Researcher: The target is a BON domain protein from Planctomycetota: MIDSGFRDVTGQIQDLLAESPIADVRRIRVEQDGNRVLLHGQVHSFYAKQMAQETVRRAGQGLHIVNSVNVD

The starting binder is an antibody Fv: VH: QVQLQESGAGLVKPSETLSLTCGVAGGSISNDIWSWIRQPPGKGLEWIGEIRPRGRTLYNPSLKSRVTISVDTSKSQFSLKLSSVTAADTAVYYCARADFEGESSDGFDYWGQGTLVTVSS VL: DIQMTQSPSILSASVGDRVTITCRASQSIYNYLAWYQQKPGKAPTLVIYDASNLQSGVPSRFSGTESGTEFTLTISSLQPDDFATYYCQQSYILPFTFGQGTKLEIK

Backbone model:
């Protein structure tokens, strides 16, 4: 959950991804572009891509997620 | 190049807290992943946990309730506390580094020399 | 937890031999596999990372390969300095886990 009084949304999301038990998810890069949150990286499974998106969804109410993570 | 050195008491009484410090030279302690790994005498290696650049910690679930890893950037040190120890915690304890950035894996490319901690009455 | 099973437990070989040590993961770990060398009384040292990449300073006679969940460390021409215990380690899913080790001994 992103704290509404905290302004480092990218850092909070990166911390949540870094807590993942899955290495592919821990390596995903996060970028904020206005009201969009951009996810970039390479993963080995669609499951990992889904887990990254769900992590951001749970953390960021009202943010537009652009999931550009590639599945090899 | 990075150099790591463990320090702390080599003998700890059962039920007490094991406490170790790793001094880090030749790198920026804020920018890498710092881990504790242990090896019971004559046995294999067990990952205890790590502390990451923004201060986040990840712990082996088997130890999570008893482990605290912390960093002191002003002293270029990170530490391990393991509470409520038993004889099963007797091991050589290593501190180690993994590269945070770049394409390399979570492989541990620098290790301290290790320190034996014995849990005994 | 992902189990890492090494074989053999002990390997006896002579200088100049080509030796192969294997490590099998209990599930897919992709290329998230490292190999370490450990001599008695010393810390492990990284030999291979990402399953097949040679760590800086490690002799080119060491190589790593993967096929599915099976990983192989090969020493193409064994040297005296290579007698040690070798461990594999997965880093795909926490907790990181190590194989039980392969002791490489002089015949």
């Amino acid at each position: 959950m992103i704290d509404s009084g905290f302004r480092d949304v990218t850092g909070q999301i990166q911390d949540l991804l870094a807590e993942s038990p899955i290495a592919d998810v821990r390596r995903i890069r996060v970028e904020q572009d206005g009201n969009r949150v951009l996810l970039h990286g390479q993963v080995h499974s669609f499951y990992a891509k889904q887990m990254a998106q769900e992590t951001v969804r749970r953390a960021g109410q009202g943010l537009h997620i652009v999931n550009s993570v590639n599945v090899d | 190049q990075v150099q790591l050195q463990e320090s702390g008491a080599g003998l700890v009484k059962p039920s007490e807290t094991l406490s170790l410090t790793c001094g880090v030279a030749g790198g920026s302690i804020s920018n890498d992943i710092w881990s504790w790994i242990r090896q019971p005498p004559g046995k294999g290696l067990e990952w205890i946990g790590e502390i990451r650049p923004r201060g986040r910690t990840l712990y082996n679930p088997s130890l999570k309730s008893r482990v605290t890893i912390s960093v002191d950037t002003s002293k270029s040190q990170f530490s391990l506390k393991l509470s409520s120890v038993t004889a099963a915690d007797t091991a050589v304890y290593y501190c180690a580094r993994a590269d945070f950035e770049g394409e390399s894996s979570d492989g541990f490319d620098y290790w301290g020399q290790g320190t034996l901690v014995t849990v005994s009455s | 937890d992902i189990q890492m099973t090494q074989s053999p437990s002990i390997l006896s070989a002579s200088v100049g031999d080509r030796v192969t040590i294997t490590c099998r993961a209990s599930q897919s770990i992709y290329n998230y596999l490292a190999w370490y060398q450990q001599k008695p009384g010393k810390a492990p040292t990284l030999v291979i990372y990402d399953a097949s990449n040679l760590q800086s300073g490690v002799p080119s006679r060491f190589s790593g390969t993967e096929s599915g969940t099976e990983f192989t460390l090969t020493i193409s021409s064994l040297q005296p300095d290579d007698f040690a215990t070798y461990y594999c380690q997965q880093s795909y899913i926490l907790p990181f886990t190590f194989g039980q080790g392969t002791k490489l001994e002089i015949k």

Where is the site?

Modeller: It covers helix and loop residues from target Gly11 to Arg27, plus His44 and Ser45. All structures and outcomes here are predicted, not measured, and could be mistaken. Numbering is sequential along each chain; binder residues carry VH or VL, and the rest are the target's.

Researcher: VL Tyr30 and Tyr32 lie against target His44, the latter also meeting Ala23 and Arg27 and hydrogen-bonding to Asp24. Can VL Y30R with Y32L be regarded as beneficial?

Modeller: No, it is predicted to be highly detrimental. The mutant cannot be placed reliably, perhaps because it lacks the broad aromatic surfaces that cover His44.

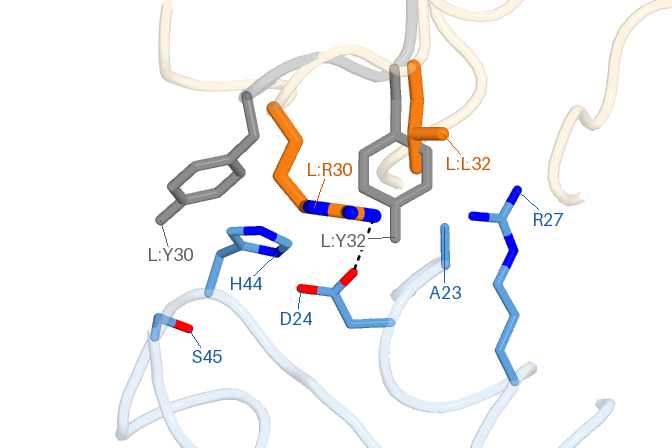
VL Y30R and Y32L near target Asp24 and His44, with old side chains gray, new ones orange and target residues blue. Only one of the repeated predictions is pictured each time, with dashes for its possible hydrogen bonds; a bond that most other predictions lack is treated as absent in the text.

Researcher: VH Arg56 salt-bridges Asp15 and Glu19, VH Leu58 contacts Glu19, and VL Asn31 grazes His44. Gain, loss or no change from VH R56N and L58I with VL N31E?

Modeller: A predicted gain, making this the working design. VH Asn56 hydrogen-bonds to Glu19, VH Ile58 still contacts it, and VL Glu31 hydrogen-bonds to His44. VH Arg52 is no longer close to Arg26, possibly easing repulsion. No single mutation can take the credit.

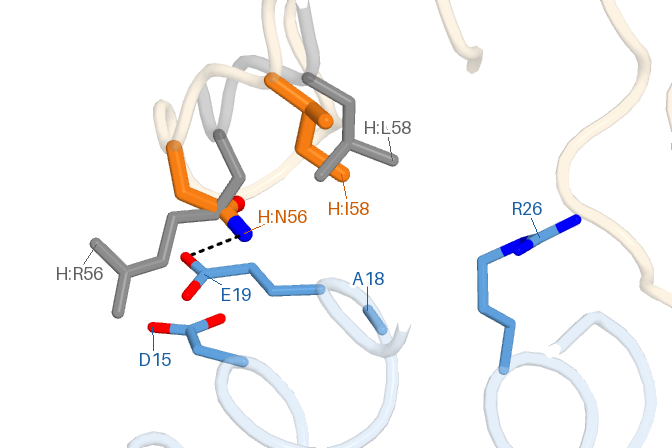
VH R56N and L58I near target Asp15, Glu19 and Arg26.

Researcher: VH Asn56 bonds to Glu19, while VH Asp99 and Phe100 lack lasting contacts. Does combining VH N56R, D99E and F100Y strengthen the hold?

Modeller: No, predicted binding gets weaker. VH Arg56 salt-bridges Glu19, VH Glu99 stays unengaged, and VH Tyr100 brushes Gln14, Asp15 and Ala18. These contacts don't explain the loss.

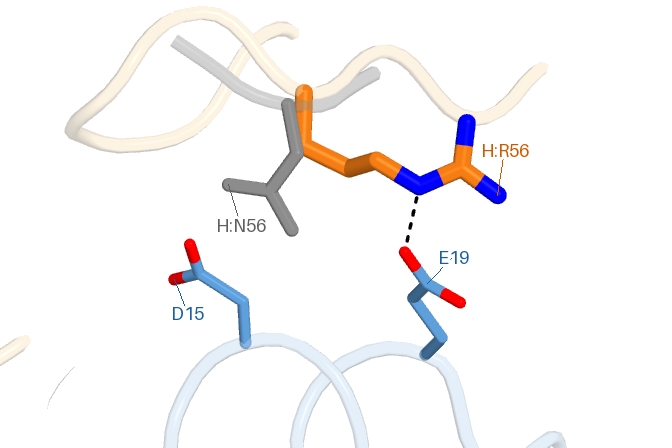
VH N56R near target Asp15 and Glu19.

Researcher: VH Asn56 bonds to Glu19, VL Glu31 to His44, and VL Phe96 skims Arg26. Is the interaction likely to be reinforced by VH N56R with VL E31N and F96K?

Modeller: No, it is predicted to be undermined. VH Arg56 bridges Asp15 and Glu19, but VL Asn31 only grazes His44, VL Lys96 finds no partner, and VH Ile58 leaves Glu19. VH Arg52 nears Arg26 again, so repulsion may contribute.

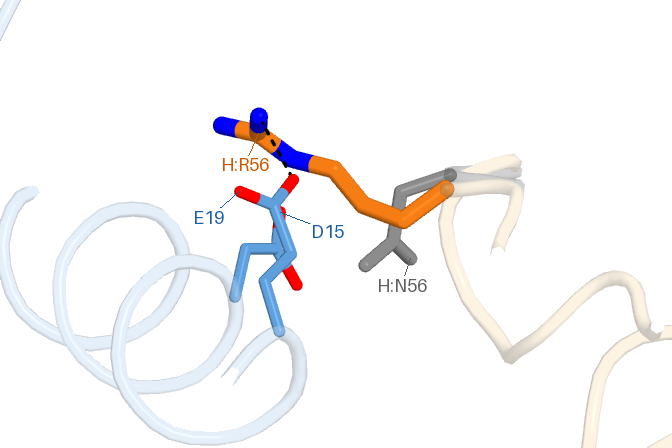
VH N56R beside target Asp15 and Glu19.

Researcher: VH Arg54 touches Gly11 and salt-bridges Asp15, VH Gly102 is unengaged, and VL Tyr32 bonds to Asp24. Which way do VH R54Y and G102R with VL Y32F shift affinity?

Modeller: Downward; predicted affinity drops. VH Tyr54 rests against Arg7, and VL Phe32, lacking the hydroxyl, loses Asp24. VH Arg102 makes a backbone hydrogen bond with Arg27 but brings like charges together. The lost bonds may outweigh a new salt bridge from VH Glu103 to Arg26.

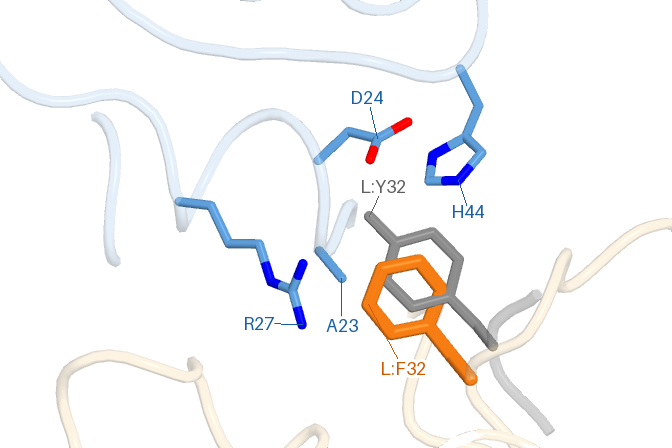
VL Y32F near target Ala23, Asp24, Arg27 and His44.

Researcher: VH Asn56 bonds to Glu19, VH Asp99 is unengaged, and VH Ser104 grazes Arg27. Can VH N56R, D99E and S104D be considered beneficial?

Modeller: No, they are predicted to be detrimental. VH Arg56 salt-bridges Glu19 and VH Asp104 salt-bridges Arg27, while VH Glu99 stays free. The cost may lie elsewhere: VH Arg52 approaches Arg26, VH Arg54 leaves Gly11, and VL Leu94 leaves Arg26.

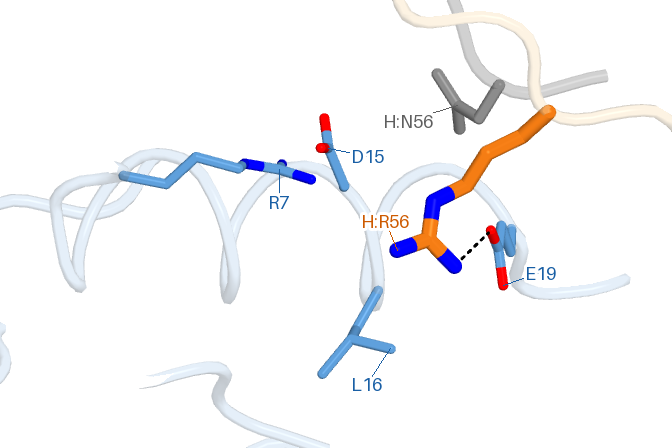
VH N56R near target Arg7, Asp15 and Glu19.

Researcher: VH Arg52 rests against Ala18, and VH Ile58 against Glu19. Gain, loss or no change from VH R52Q with I58F?

Modeller: A large predicted loss, with no dependable placement. Glutamine may lack arginine's reach, or the ring may crowd Glu19.

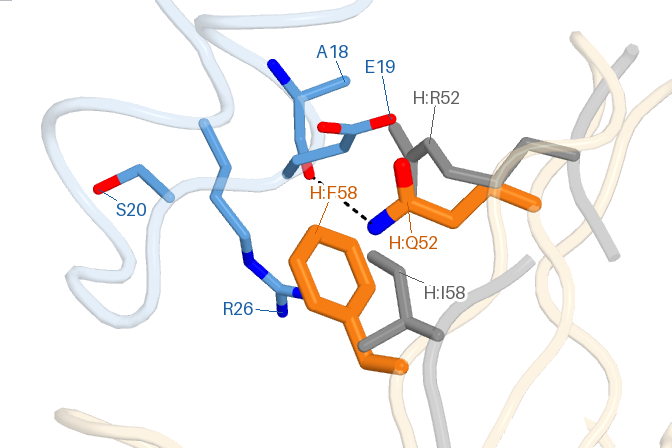
VH R52Q and I58F near target Ala18, Glu19 and Arg26.

Researcher: VH Arg54 pairs with Asp15, VH Ser104 grazes Arg27, and VL Ile93 brushes Pro21. Do VH R54H and S104D with VL I93M strengthen the hold?

Modeller: No, modelled binding gets much weaker, and the arrangement is uncertain. Histidine, shorter and mostly neutral, probably cannot replace the Asp15 salt bridge.

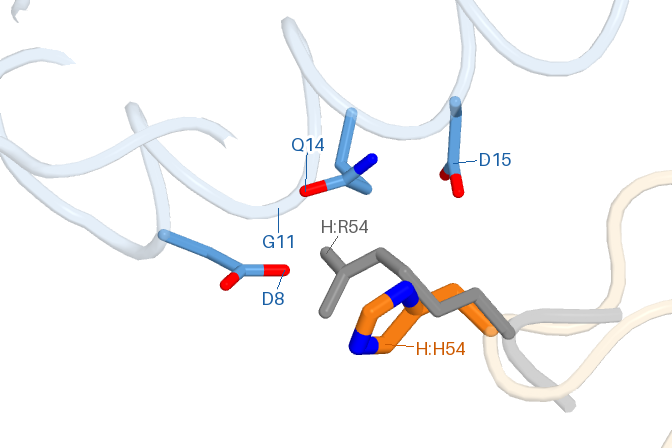
VH R54H near target Gly11, Gln14 and Asp15.

Researcher: VH Arg54 meets Gly11 and Asp15, and VL Glu31 bonds to His44. Are VH R54T and VL E31L likely to reinforce the interaction?

Modeller: No, they are expected to undermine it severely. New contacts are unclear, but neither replacement can reproduce the original polar interaction, a plausible cause.

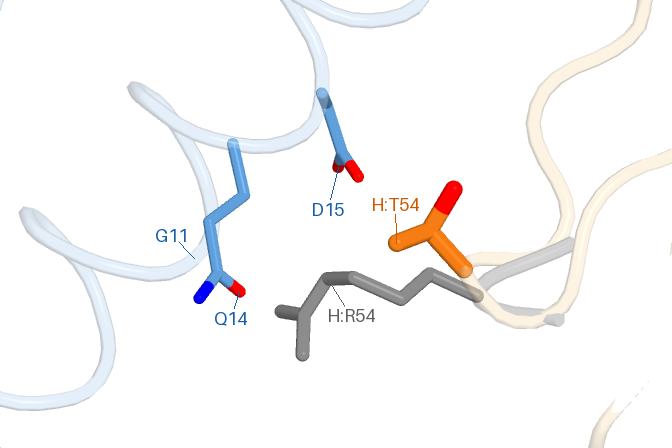
VH R54T, overlaid on the working design's pose, near target Gly11 and Asp15.

Researcher: VH Arg52 touches Ala18, VH Asp106 salt-bridges Arg26, and VL Glu31 bonds to His44. Predict how VH R52Q and D106G with VL E31I shift affinity.

Modeller: Sharply downward in the prediction, with no trustworthy complex. Removing the acidic partner of Arg26 may matter, though it isn't isolated.

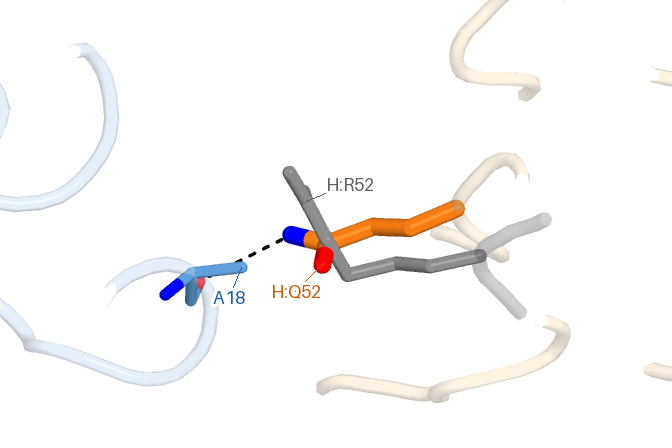
VH R52Q near target Ala18.

Researcher: VH Ser104 grazes Arg27, and VH Gly107 has no lasting contact. Can VH S104Q with G107A be regarded as beneficial?

Modeller: Yes, it is predicted to be beneficial, and becomes the working design. Neither new residue steadily touches the target, although VL Ile93 now settles against Ile22. The effect may be indirect, through the shape of CDR-H3.

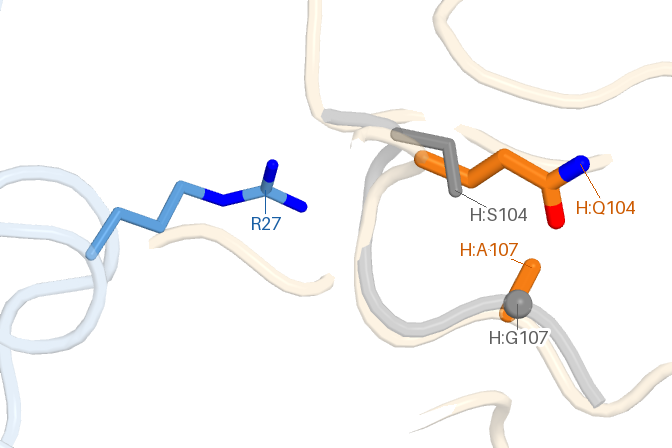
VH S104Q and G107A with target Arg27.

Researcher: VH Ile58 contacts Glu19, and VL Glu31 bonds to His44. Gain, loss or no change from VH I58N with VL E31N?

Modeller: A computed gain, and both are carried forward. VH Asn58 hydrogen-bonds to the Ala18 backbone, and VH Asn56 adds a bond to Asp15. VL Asn31 merely skims His44, and VL Ser91 loses its backbone bond to Arg26. Small amides bonding along the helix seem to outweigh those losses.

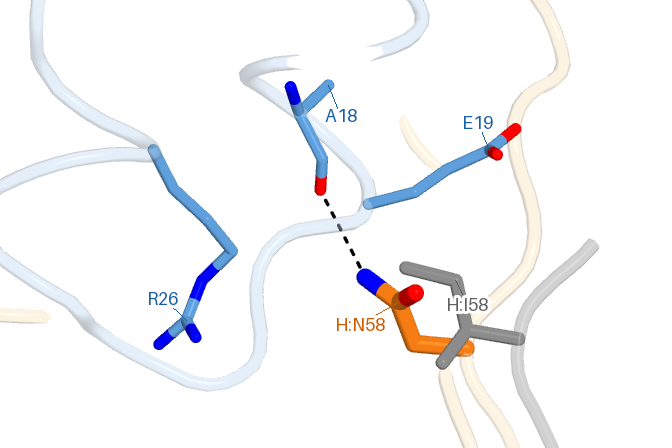
VH I58N near target Ala18, Glu19 and Arg26.

Researcher: VH Arg54 pairs with Asp15, while VL Tyr30 lies against His44 and bonds to its backbone. Do VH R54T and VL Y30K strengthen the hold?

Modeller: No, predicted binding gets far weaker, with no clear placement. The mutant probably gives up anchors on both sides of the site.

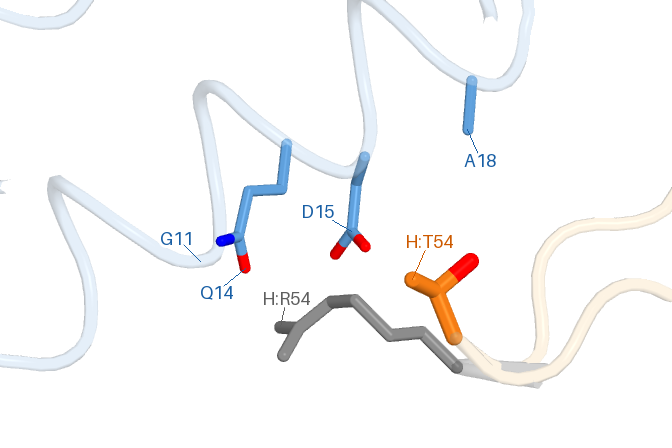
VH R54T, overlaid on the working design's pose, near target Asp15 and Ala18.

Researcher: VH Asn56 bonds to Asp15 and Glu19, VH Asn58 to Ala18, and VH Gln104 is unengaged. Are VH N56R, N58L and Q104S likely to reinforce the interaction?

Modeller: No, it is predicted to be badly undermined. VH Arg56 salt-bridges both acids, VH Leu58 contacts Glu19, and VH Ser104 stays free, while VL Ile93 leaves Ile22. Leucine's side chain cannot bond to the Ala18 backbone, and exposed salt bridges may not repay the lost fit.

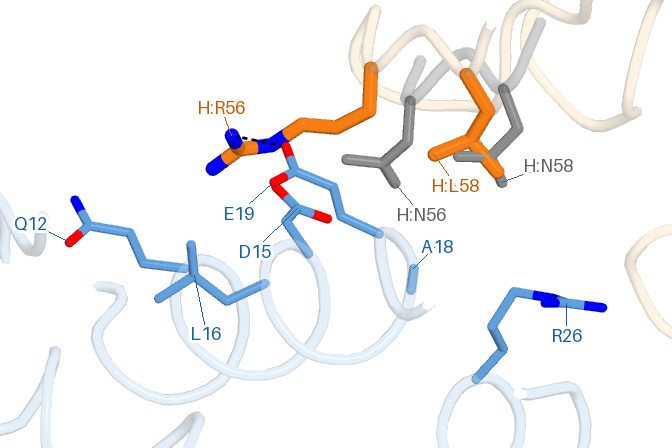
VH N56R and N58L near target Asp15, Ala18 and Glu19.

Researcher: VH Arg54 salt-bridges Asp15, and VL Tyr32 covers Ala23 and His44 while bonding to Asp24. Which way do VH R54L and VL Y32I shift affinity?

Modeller: Downward; predicted affinity drops steeply, leaving the contacts unresolved. Aliphatic side chains offer these acids neither charge nor hydrogen bonds, a likely reason.

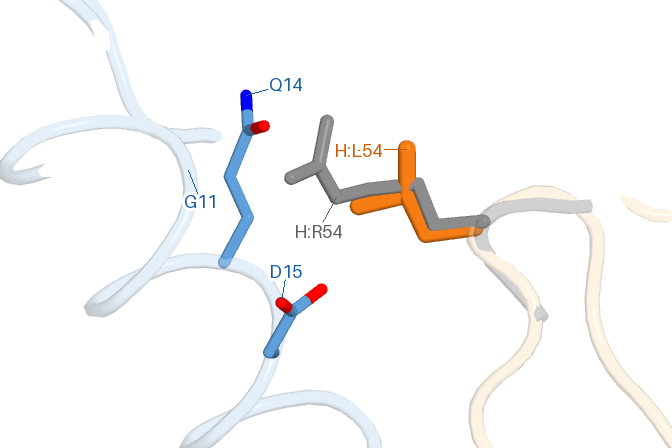
VH R54L, overlaid on the working design's pose, near target Gly11 and Asp15.

Researcher: VL Tyr30 holds His44, and VL Leu94 lies against Pro21 and Arg26, bonding backbone to backbone with the proline. Can VL Y30Q with L94G be considered beneficial?

Modeller: No, it is predicted to be very detrimental, and no reliable arrangement emerges. Both mutations remove packing surface, and glycine may also loosen CDR-L3.

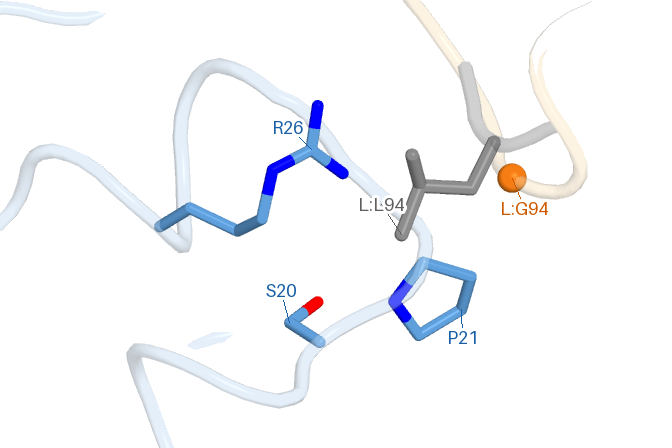
VL L94G near target Ser20, Pro21 and Arg26.

Researcher: VH Arg52 touches Arg26, VL Tyr32 bonds to Asp24, and VL Ile93 contacts Ile22. Gain, loss or no change from VH R52Y with VL Y32R and I93V?

Modeller: A large predicted loss, with the placement in doubt. Any relief of repulsion near Arg26 may be outweighed by poorer packing.

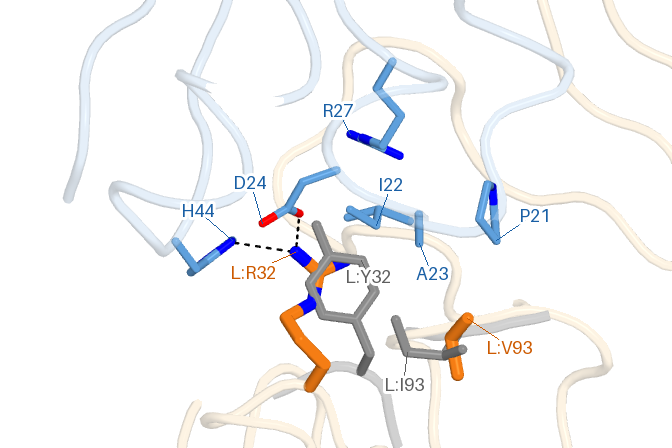
VL Y32R and I93V near target Ile22, Asp24 and His44.

Researcher: Which design is best overall?

Modeller: The one carrying VH R56N, L58N, S104Q and G107A, with the starting VL. It is predicted to bind far better than the start, with moderate confidence in its interface: VH: QVQLQESGAGLVKPSETLSLTCGVAGGSISNDIWSWIRQPPGKGLEWIGEIRPRGNTNYNPSLKSRVTISVDTSKSQFSLKLSSVTAADTAVYYCARADFEGEQSDAFDYWGQGTLVTVSS VL: DIQMTQSPSILSASVGDRVTITCRASQSIYNYLAWYQQKPGKAPTLVIYDASNLQSGVPSRFSGTESGTEFTLTISSLQPDDFATYYCQQSYILPFTFGQGTKLEIK

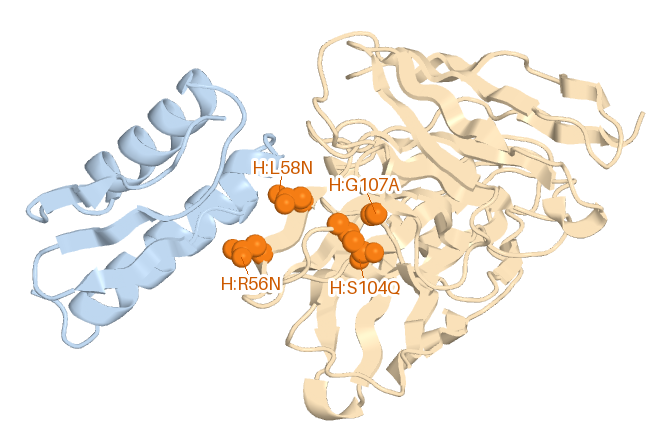
The whole complex, with the target pale blue, the binder pale orange and side chains differing from the start as orange spheres.

Researcher: What does this target want from a binder?

Modeller: Along the acidic helix, the predictions favor VH Arg54 for Asp15, and small amides at VH 56 and 58 for Asp15, Glu19 and the Ala18 backbone. Acidic VH Glu103 and Asp106 meet target Arg27 and Arg26, while VH Gln104 and Ala107 may help indirectly. VL Tyr30 and Tyr32 supply rings and hydrogen bonds around target His44 and Asp24, and hydrophobic VL Tyr92, Ile93 and Leu94 cover target Pro21 and Ile22.

The predictions discourage arginine at VH 56 despite its salt bridges, and replacing VH Arg52, VH Arg54, VL Tyr30 or VL Tyr32. Because the mutations always come in combination, each of these preferences remains an inference.